The target is a Tudor domain-containing protein from Strongyloidea, possibly just one domain of it.

Target sequence: MGKVLFEDDWCKITPDHLSIKCYYFPIGKRKKIDSTMIRGVYYVVQDLSDQWYKVKGWGMAITPCWWACDTLRCCHGSSNTYYNVVIDCGEATYKGFTVMNIGEFLRQLKLVAPHALYLNELPF

Starting binder sequence: SLEELFQEQRKLHKIAFKEMLKDFDDEDLDKLNDDVLELMAKNAVSDIVSEYKKDFEFTPEDKEDFRRRFARFFRDLVEEHRRNR

The predicted pose of the binder on its target:
């Protein structure tokens, strides 16, 4: 069935789905996205000094984009590189979440959603 | 006007909130208690104030009015969803 191709604290990739953990905060329900419905994958480095990007810790932004919870940021220390990833899957809102190992994430996601547009920028 | 801003923001939040509810089953809906809805309303108001403070002066009374109205609006959306499922 669904072999796990990638998993970190914030997401999981199987052949059929991209699952975003802790998406509907504060209740913490995950969001499952059918891999075939992914239209665009947008990613940018999460930088403490990058003030021109508008991201939230959780919930709705004005774009509209819903941001999954990244509550562990202060517990991980500041030495790691984190990415903000935004998914367009044709729903009313963009889906935003955190990924640490962006290279492996993209490699695995392209195997299950090769049809999607991949850009190192936000769509907004 | 502040009222026009509220109505615009309510429309945006309705879109996201209703999309969330489509993913929720009965157990999930039970977790959307009053405390959670109040937190979501407070967060919505905080974001609006931060975004529009250059265009509007928000008194404490304005913020509380927005918060109360968002919390009620979210409760109404949950009740509507339960009736229609």
């Amino acid at each position: 069935m669904g072999k796990v191709l990638f998993e970190d604290d914030w997401c999981k990739i199987t052949p059929d789905h991209l699952s975003i953990k802790c998406y509907y905060f504060p209740i913490g329900k995950r969001k499952k996205i059918d891999s075939t419905m992914i239209r665009g994958v947008y990613y940018v480095v999460q930088d403490l000094s990058d003030q021109w990007y508008k991201v939230k810790g959780w919930g709705m932004a004005i774009t509209p984009c819903w941001w999954a919870c990244d509550t562990l940021r202060c517990c991980h220390g500041s030495s790691n590189t984190y990415y903000n990833v935004v998914i367009d899957c044709g729903e009313a809102t963009y889906k935003g979440f955190t990924v640490m190992n962006i290279g492996e994430f993209l490699r695995q996601l392209k195997l299950v959603a090769p049809h999607a547009l991949y850009l190192n920028e936000l769509p907004f | 006007s502040l009222e026009e801003l509220f109505q615009e923001q309510r429309k945006l939040h309705k879109i996201a909130f209703k999309e969330m509810l489509k993913d929720f089953d009965d157990e999930d809906l039970d977790k959307l208690n009053d405390d959670v809805l109040e937190l979501m309303a407070k967060n919505a108001v905080s974001d609006i104030v931060s975004e529009y403070k250059k265009d509007f002066e928000f008194t404490p009374e304005d913020k509380e009015d927005f918060r109360r109205r968002f919390a009620r609006f979210f409760r109404d959306l949950v009740e509507e969803h339960r009736r229609n499922r």

All structures and binding outcomes here come from computation, not measurement.

The first variant, Asp23Glu + Phe24Trp, is predicted to be harmful. In the starting binder, Asp23 hydrogen-bonds to target Tyr24 and forms a salt bridge with target Lys31, while Phe24 rests against target Tyr24, Ile27 and Lys29. With both side chains enlarged, the binder has no reliable placement. Crowding is plausible, but either mutation could be responsible.

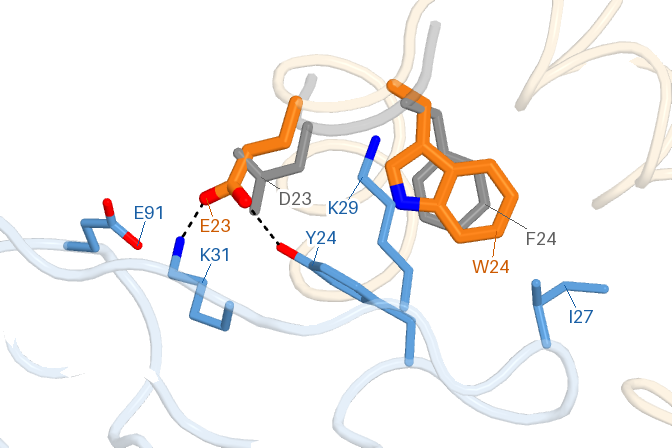
Asp23Glu + Phe24Trp near target Tyr24, Ile27, Lys29 and Lys31, with old side chains gray, new ones orange and target residues blue. The close-ups each come from a single predicted structure, whose polar contacts are dashed; some don't hold up in repeat predictions, and the text doesn't count them.

Arg72Lys is predicted to be harmless, though no help either. Neither side chain makes a lasting target contact from this spot on the binder's fourth helix, and the positive charge is preserved. The starting design remains the incumbent, the best so far.

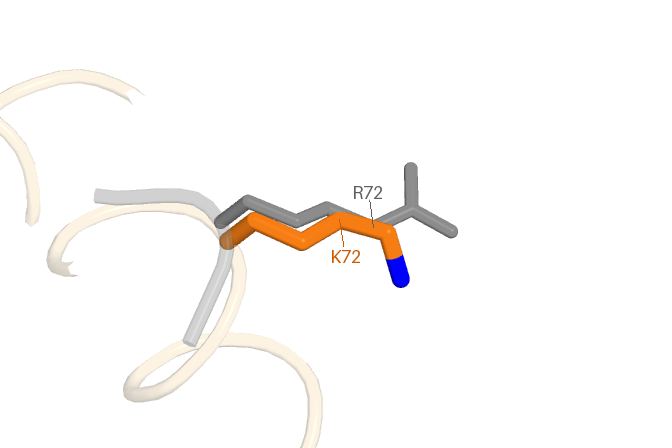
Arg72Lys, with no target residue close enough to draw.

With Phe24Leu, the modelled interaction stays about the same. Leucine, in the loop after the first helix, keeps target Ile27 and Lys29 but lets go of target Tyr24. Meanwhile, the binder's third helix gains contacts with target Trp58, which may compensate. An aromatic ring looks dispensable here, but the mutation is not kept.

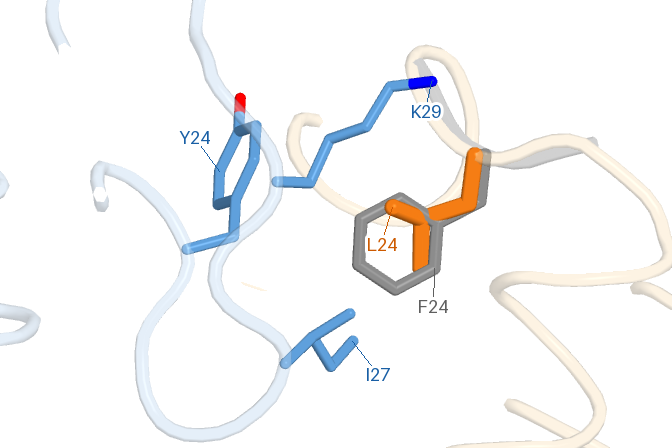
Phe24Leu beside target Tyr24, Ile27 and Lys29.

Glu19Asp + Asp23Ser has a negative predicted effect. From the first helix, Glu19 hydrogen-bonds to target Thr93 and the backbone of Ala92, and pairs with target Lys95. Shortening it while removing the charge of Asp23 puts both residues' salt bridges at risk, and no dependable complex emerges.

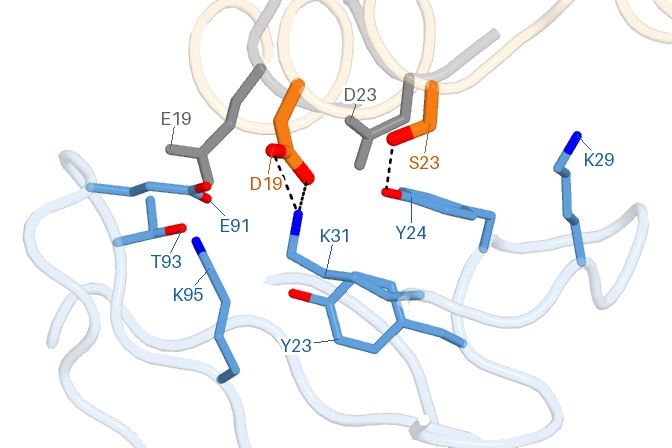
Glu19Asp + Asp23Ser near target Tyr24, Lys31, Thr93 and Lys95.

Leu32Lys weakens the modelled interaction. The loop leucine only grazes target Ile27, and lysine instead brushes target Phe25 and Pro26. Contacts shift elsewhere too, with binder His13 losing target Met60 and binder Lys31 losing Ile27. A charge near this nonpolar patch may disturb how the binder sits.

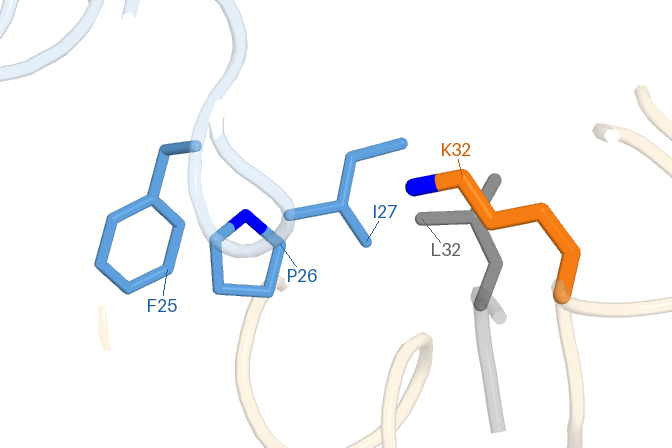
Leu32Lys near target Phe25, Pro26 and Ile27.

The predicted effect of Met20Phe is negative. Methionine on the first helix nestles against target Tyr24 and Trp66, whereas the phenylalanine variant cannot be placed with confidence. A flexible chain probably fits against these rings in a way that a rigid ring cannot.

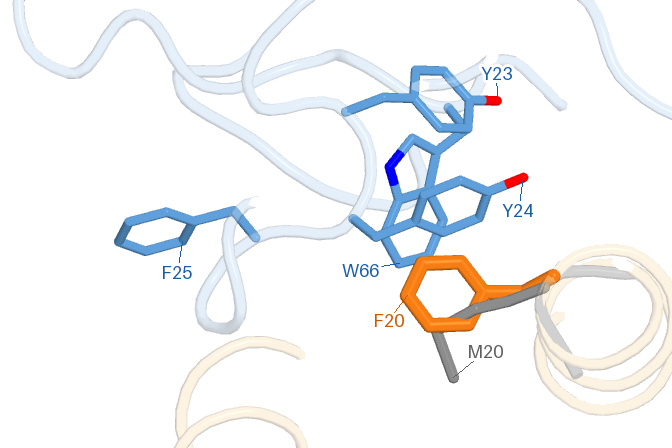
Met20Phe near target Tyr24 and Trp66.

Glu19Asp + Phe24Tyr is predicted to be harmful. Tyrosine keeps the partners phenylalanine had, but aspartate loses the hydrogen bonds and the salt bridge to target Lys95, while staying near the like charge of target Glu91. Binder His13 and Ala16 also leave target Met60. The shorter acid is the likelier culprit, although it is not tested alone.

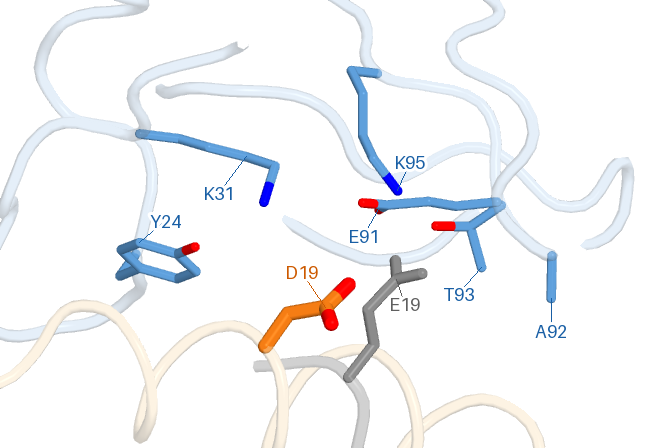
Glu19Asp near target Glu91, Ala92, Thr93 and Lys95.

Under Ile15Phe + Lys31Arg, the modelled interaction gets weaker. Phenylalanine lies against target Ala92 and Thr93, where isoleucine only skimmed Ala92, and arginine adds a hydrogen bond to the backbone of target Ile27. Binder His13 loses target Met60, but otherwise the contacts look like gains and do little to explain the result.

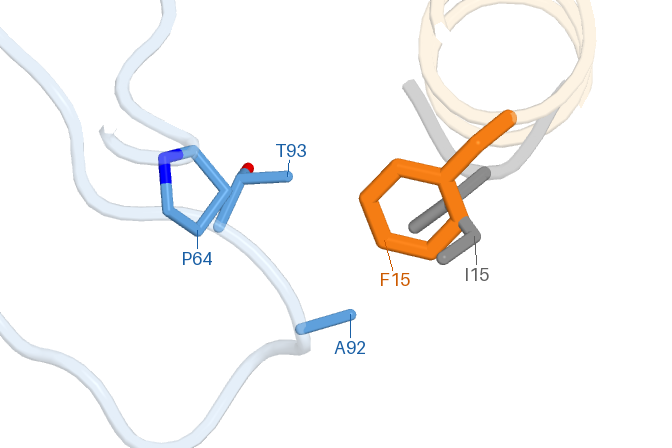
Ile15Phe near target Pro64, Ala92 and Thr93.

Asp23Thr is predicted to be harmful. Threonine cannot form aspartate's salt bridge with target Lys31, and the binder no longer settles into a clear position. This lone mutation suggests that the short acid is an anchor, though threonine's poorer fit in helices could contribute.

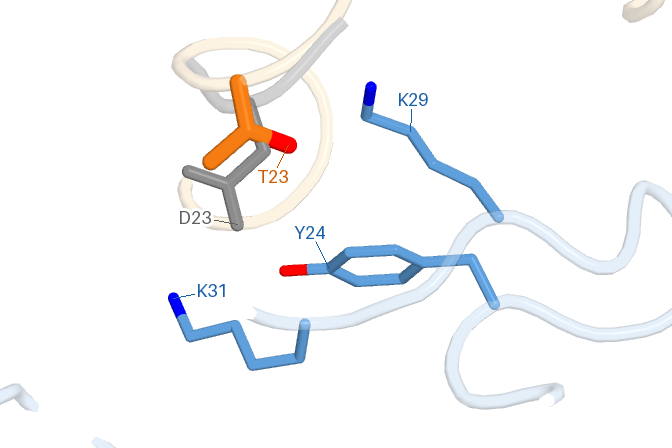
Asp23Thr near target Tyr24, Lys29 and Lys31.

Asp28Gln + Leu32Glu makes the modelled interaction much weaker. Asp28, on the second helix, pairs with target Lys29, and Leu32 sits at the edge of target Ile27. The variant neutralizes the first and charges the second, leaving no trustworthy binding geometry. Their shares of the damage cannot be separated.

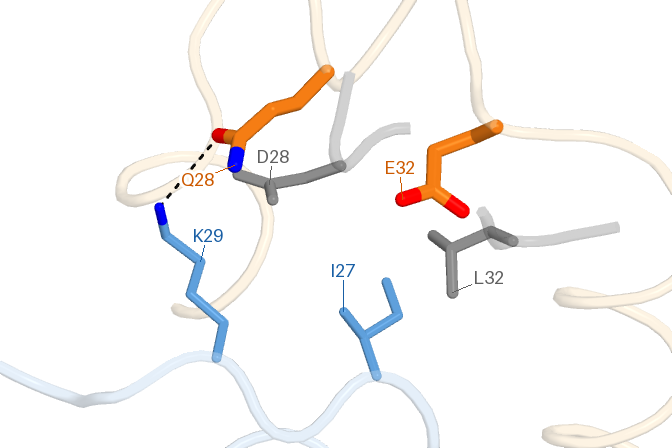
Asp28Gln + Leu32Glu near target Ile27 and Lys29.

Asn43Asp is predicted to be helpful. Asparagine on the third helix leans on target Trp58, whereas aspartate meets target Phe25 and forms a salt bridge with target Lys56. Binder Leu39 and Met40 also gain Phe25. The new charge pair and hydrophobic packing plausibly explain the improvement, and this variant becomes the incumbent.

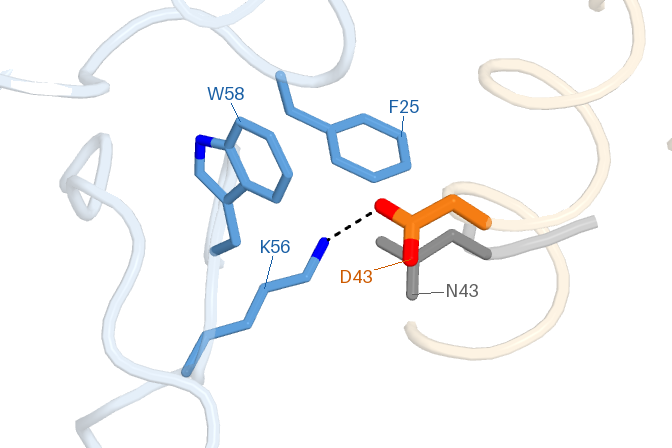
Asn43Asp near target Phe25, Lys56 and Trp58.

Asp47Asn leaves the modelled interaction essentially unchanged. One helical turn beyond Asp43, it trades a salt bridge with target Lys56 for hydrogen bonds to that lysine and the backbone of target Met60. With Asp43 nearby, a second acid may be unnecessary. The incumbent stands.

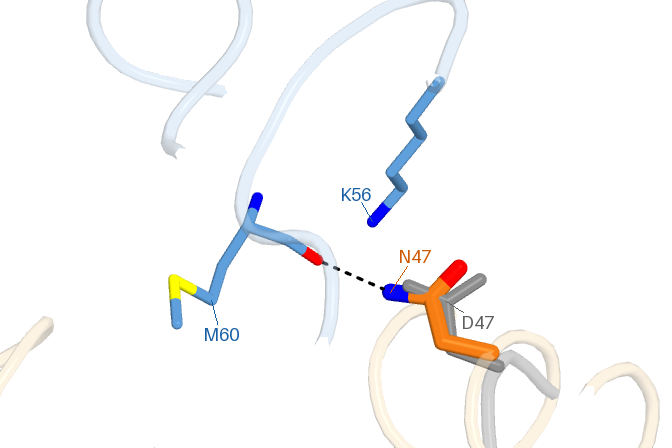
Asp47Asn near target Lys56 and Met60.

The predicted effect of Ile15Thr + Ala16Gly is positive. Threonine sits more closely on target Ala92, while glycine retains only a light touch of alanine's partners, target Met60 and Trp66. Elsewhere, binder Gln9 gains target Ile62 and binder Glu51 gains target Tyr53, though Asp47 loses its salt bridge. Smaller residues may let the first helix seat better, but neither earns the credit alone. Both are carried forward.

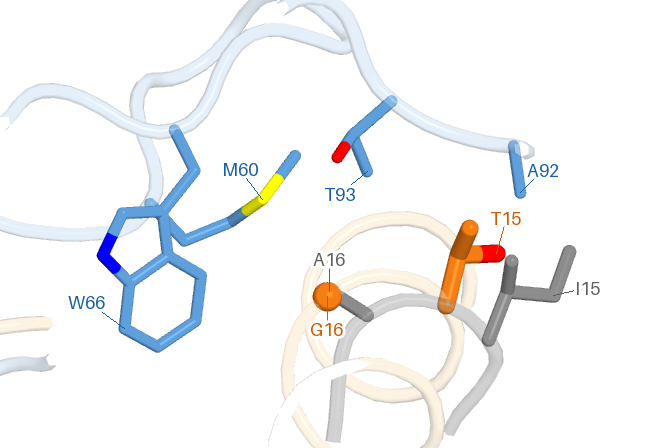
Ile15Thr + Ala16Gly near target Met60, Trp66, Ala92 and Thr93.

With Glu4Lys + Gln9Leu, the modelled interaction gets stronger. Position 4 has no persistent target contact before or after, and leucine touches target Ile62 less than glutamine did. Binder Asp47 regains its salt bridge to target Lys56, while binder Tyr52 loses Ile62. These shifts offer no clear explanation. The pair joins the incumbent.

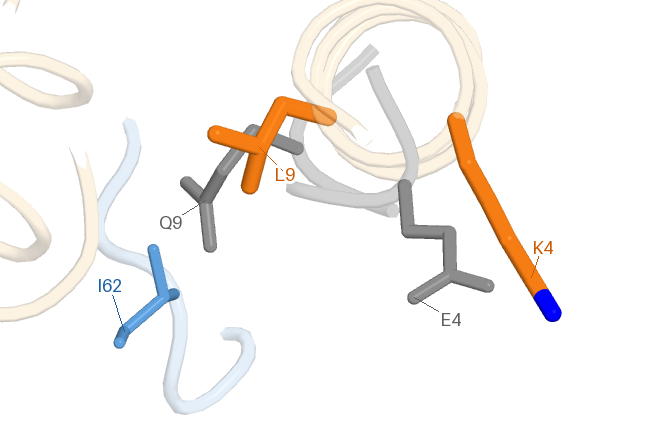
Glu4Lys + Gln9Leu, with target Ile62.

Asp23Arg + Phe24Tyr has a strongly negative predicted effect. It puts a long, positive side chain where aspartate engaged target Tyr24, Lys29 and Lys31, and no convincing complex results. Repulsion from the lysines is a likely cause, since tyrosine at binder position 24 preserved that site's contacts earlier.

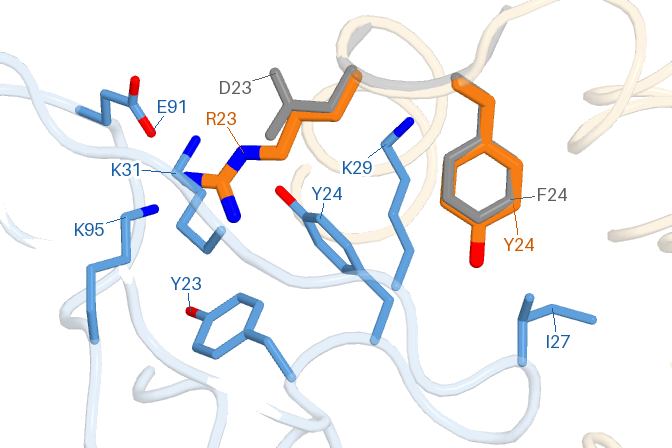
Asp23Arg + Phe24Tyr laid onto the earlier design's pose, near target Tyr24, Lys29 and Lys31.

Phe24Trp + Asp43Leu is predicted to be very harmful. Tryptophan keeps target Tyr24 and Ile27 but loses Lys29. Leucine still meets target Phe25 but cannot pair with Lys56, and binder Leu39 and Met40 slip off target Pro26. The lost salt bridge and the bulkier ring may both matter.

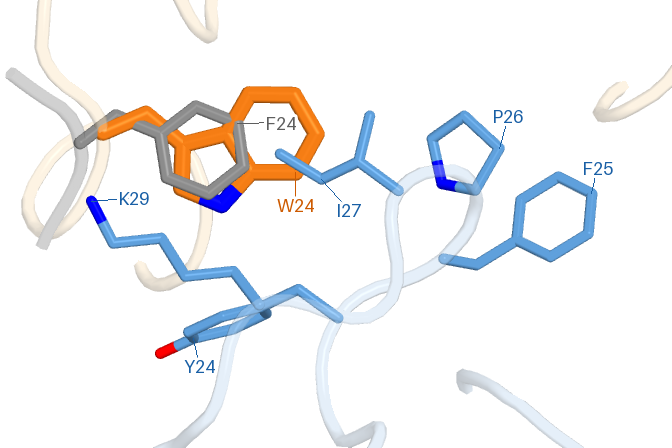
Phe24Trp near target Tyr24, Pro26, Ile27 and Lys29.

Asp47Thr strengthens the modelled interaction and is kept. Threonine stays against target Lys56, with a hydrogen bond replacing the salt bridge, and binder Tyr52 recovers target Ile62. Losing the charge is probably not the whole story, since asparagine brought no gain in an earlier incumbent. Threonine's compact, branched shape may suit the site.

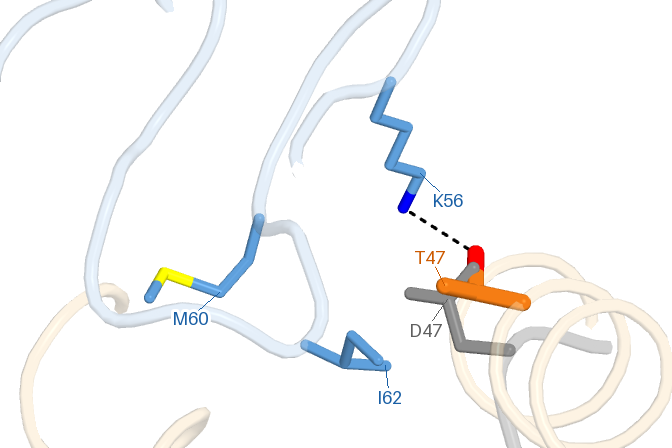
Asp47Thr near target Lys56, Met60 and Ile62.

This is the best design overall, predicted to bind far better than the start and with a confidently modelled interface. It carries Glu4Lys + Gln9Leu + Ile15Thr + Ala16Gly + Asn43Asp + Asp47Thr.

Final binder sequence: SLEKLFQELRKLHKTGFKEMLKDFDDEDLDKLNDDVLELMAKDAVSTIVSEYKKDFEFTPEDKEDFRRRFARFFRDLVEEHRRNR

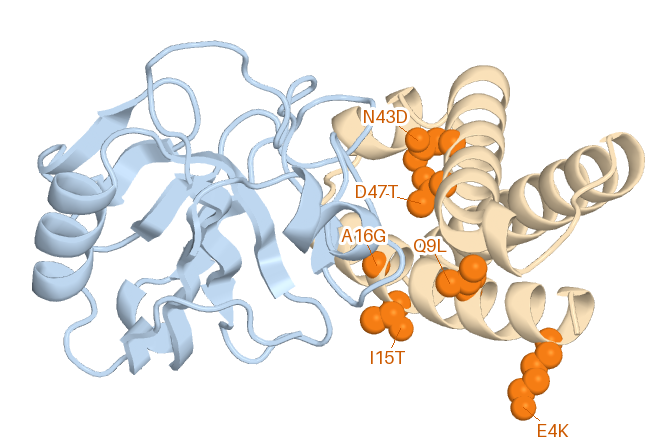
The whole final complex, target pale blue and binder pale orange, with side chains that differ from the start as orange spheres.

The predictions favor a binder that meets this target's lysines with well-placed acids: Glu19 for target Lys95, Asp23 for target Lys31, Asp28 for target Lys29 and Asp43 for target Lys56. The evidence is most direct at positions 23 and 43, which were mutated singly. With Asp43 present, neutral, hydrogen-bonding threonine is preferred at 47.

Around these charge pairs, the predictions favor hydrophobic side chains of moderate size: flexible Met20 against target Tyr24 and Trp66, and phenylalanine or leucine at 24 against target Ile27 and Lys29. In the final model, binder Leu39 and Met40 cover target Phe25 and Pro26, while Leu12 and His13 rest on target Met60. Small residues at 15 and 16 do well as a pair.

The changes to avoid, by these predictions, are replacing Asp23, putting phenylalanine at 20 and adding a charge at 32. Shortening Glu19, neutralizing Asp28, stripping the charge from Asp43 and placing tryptophan at 24 also look unfavorable, though each appears only alongside another mutation.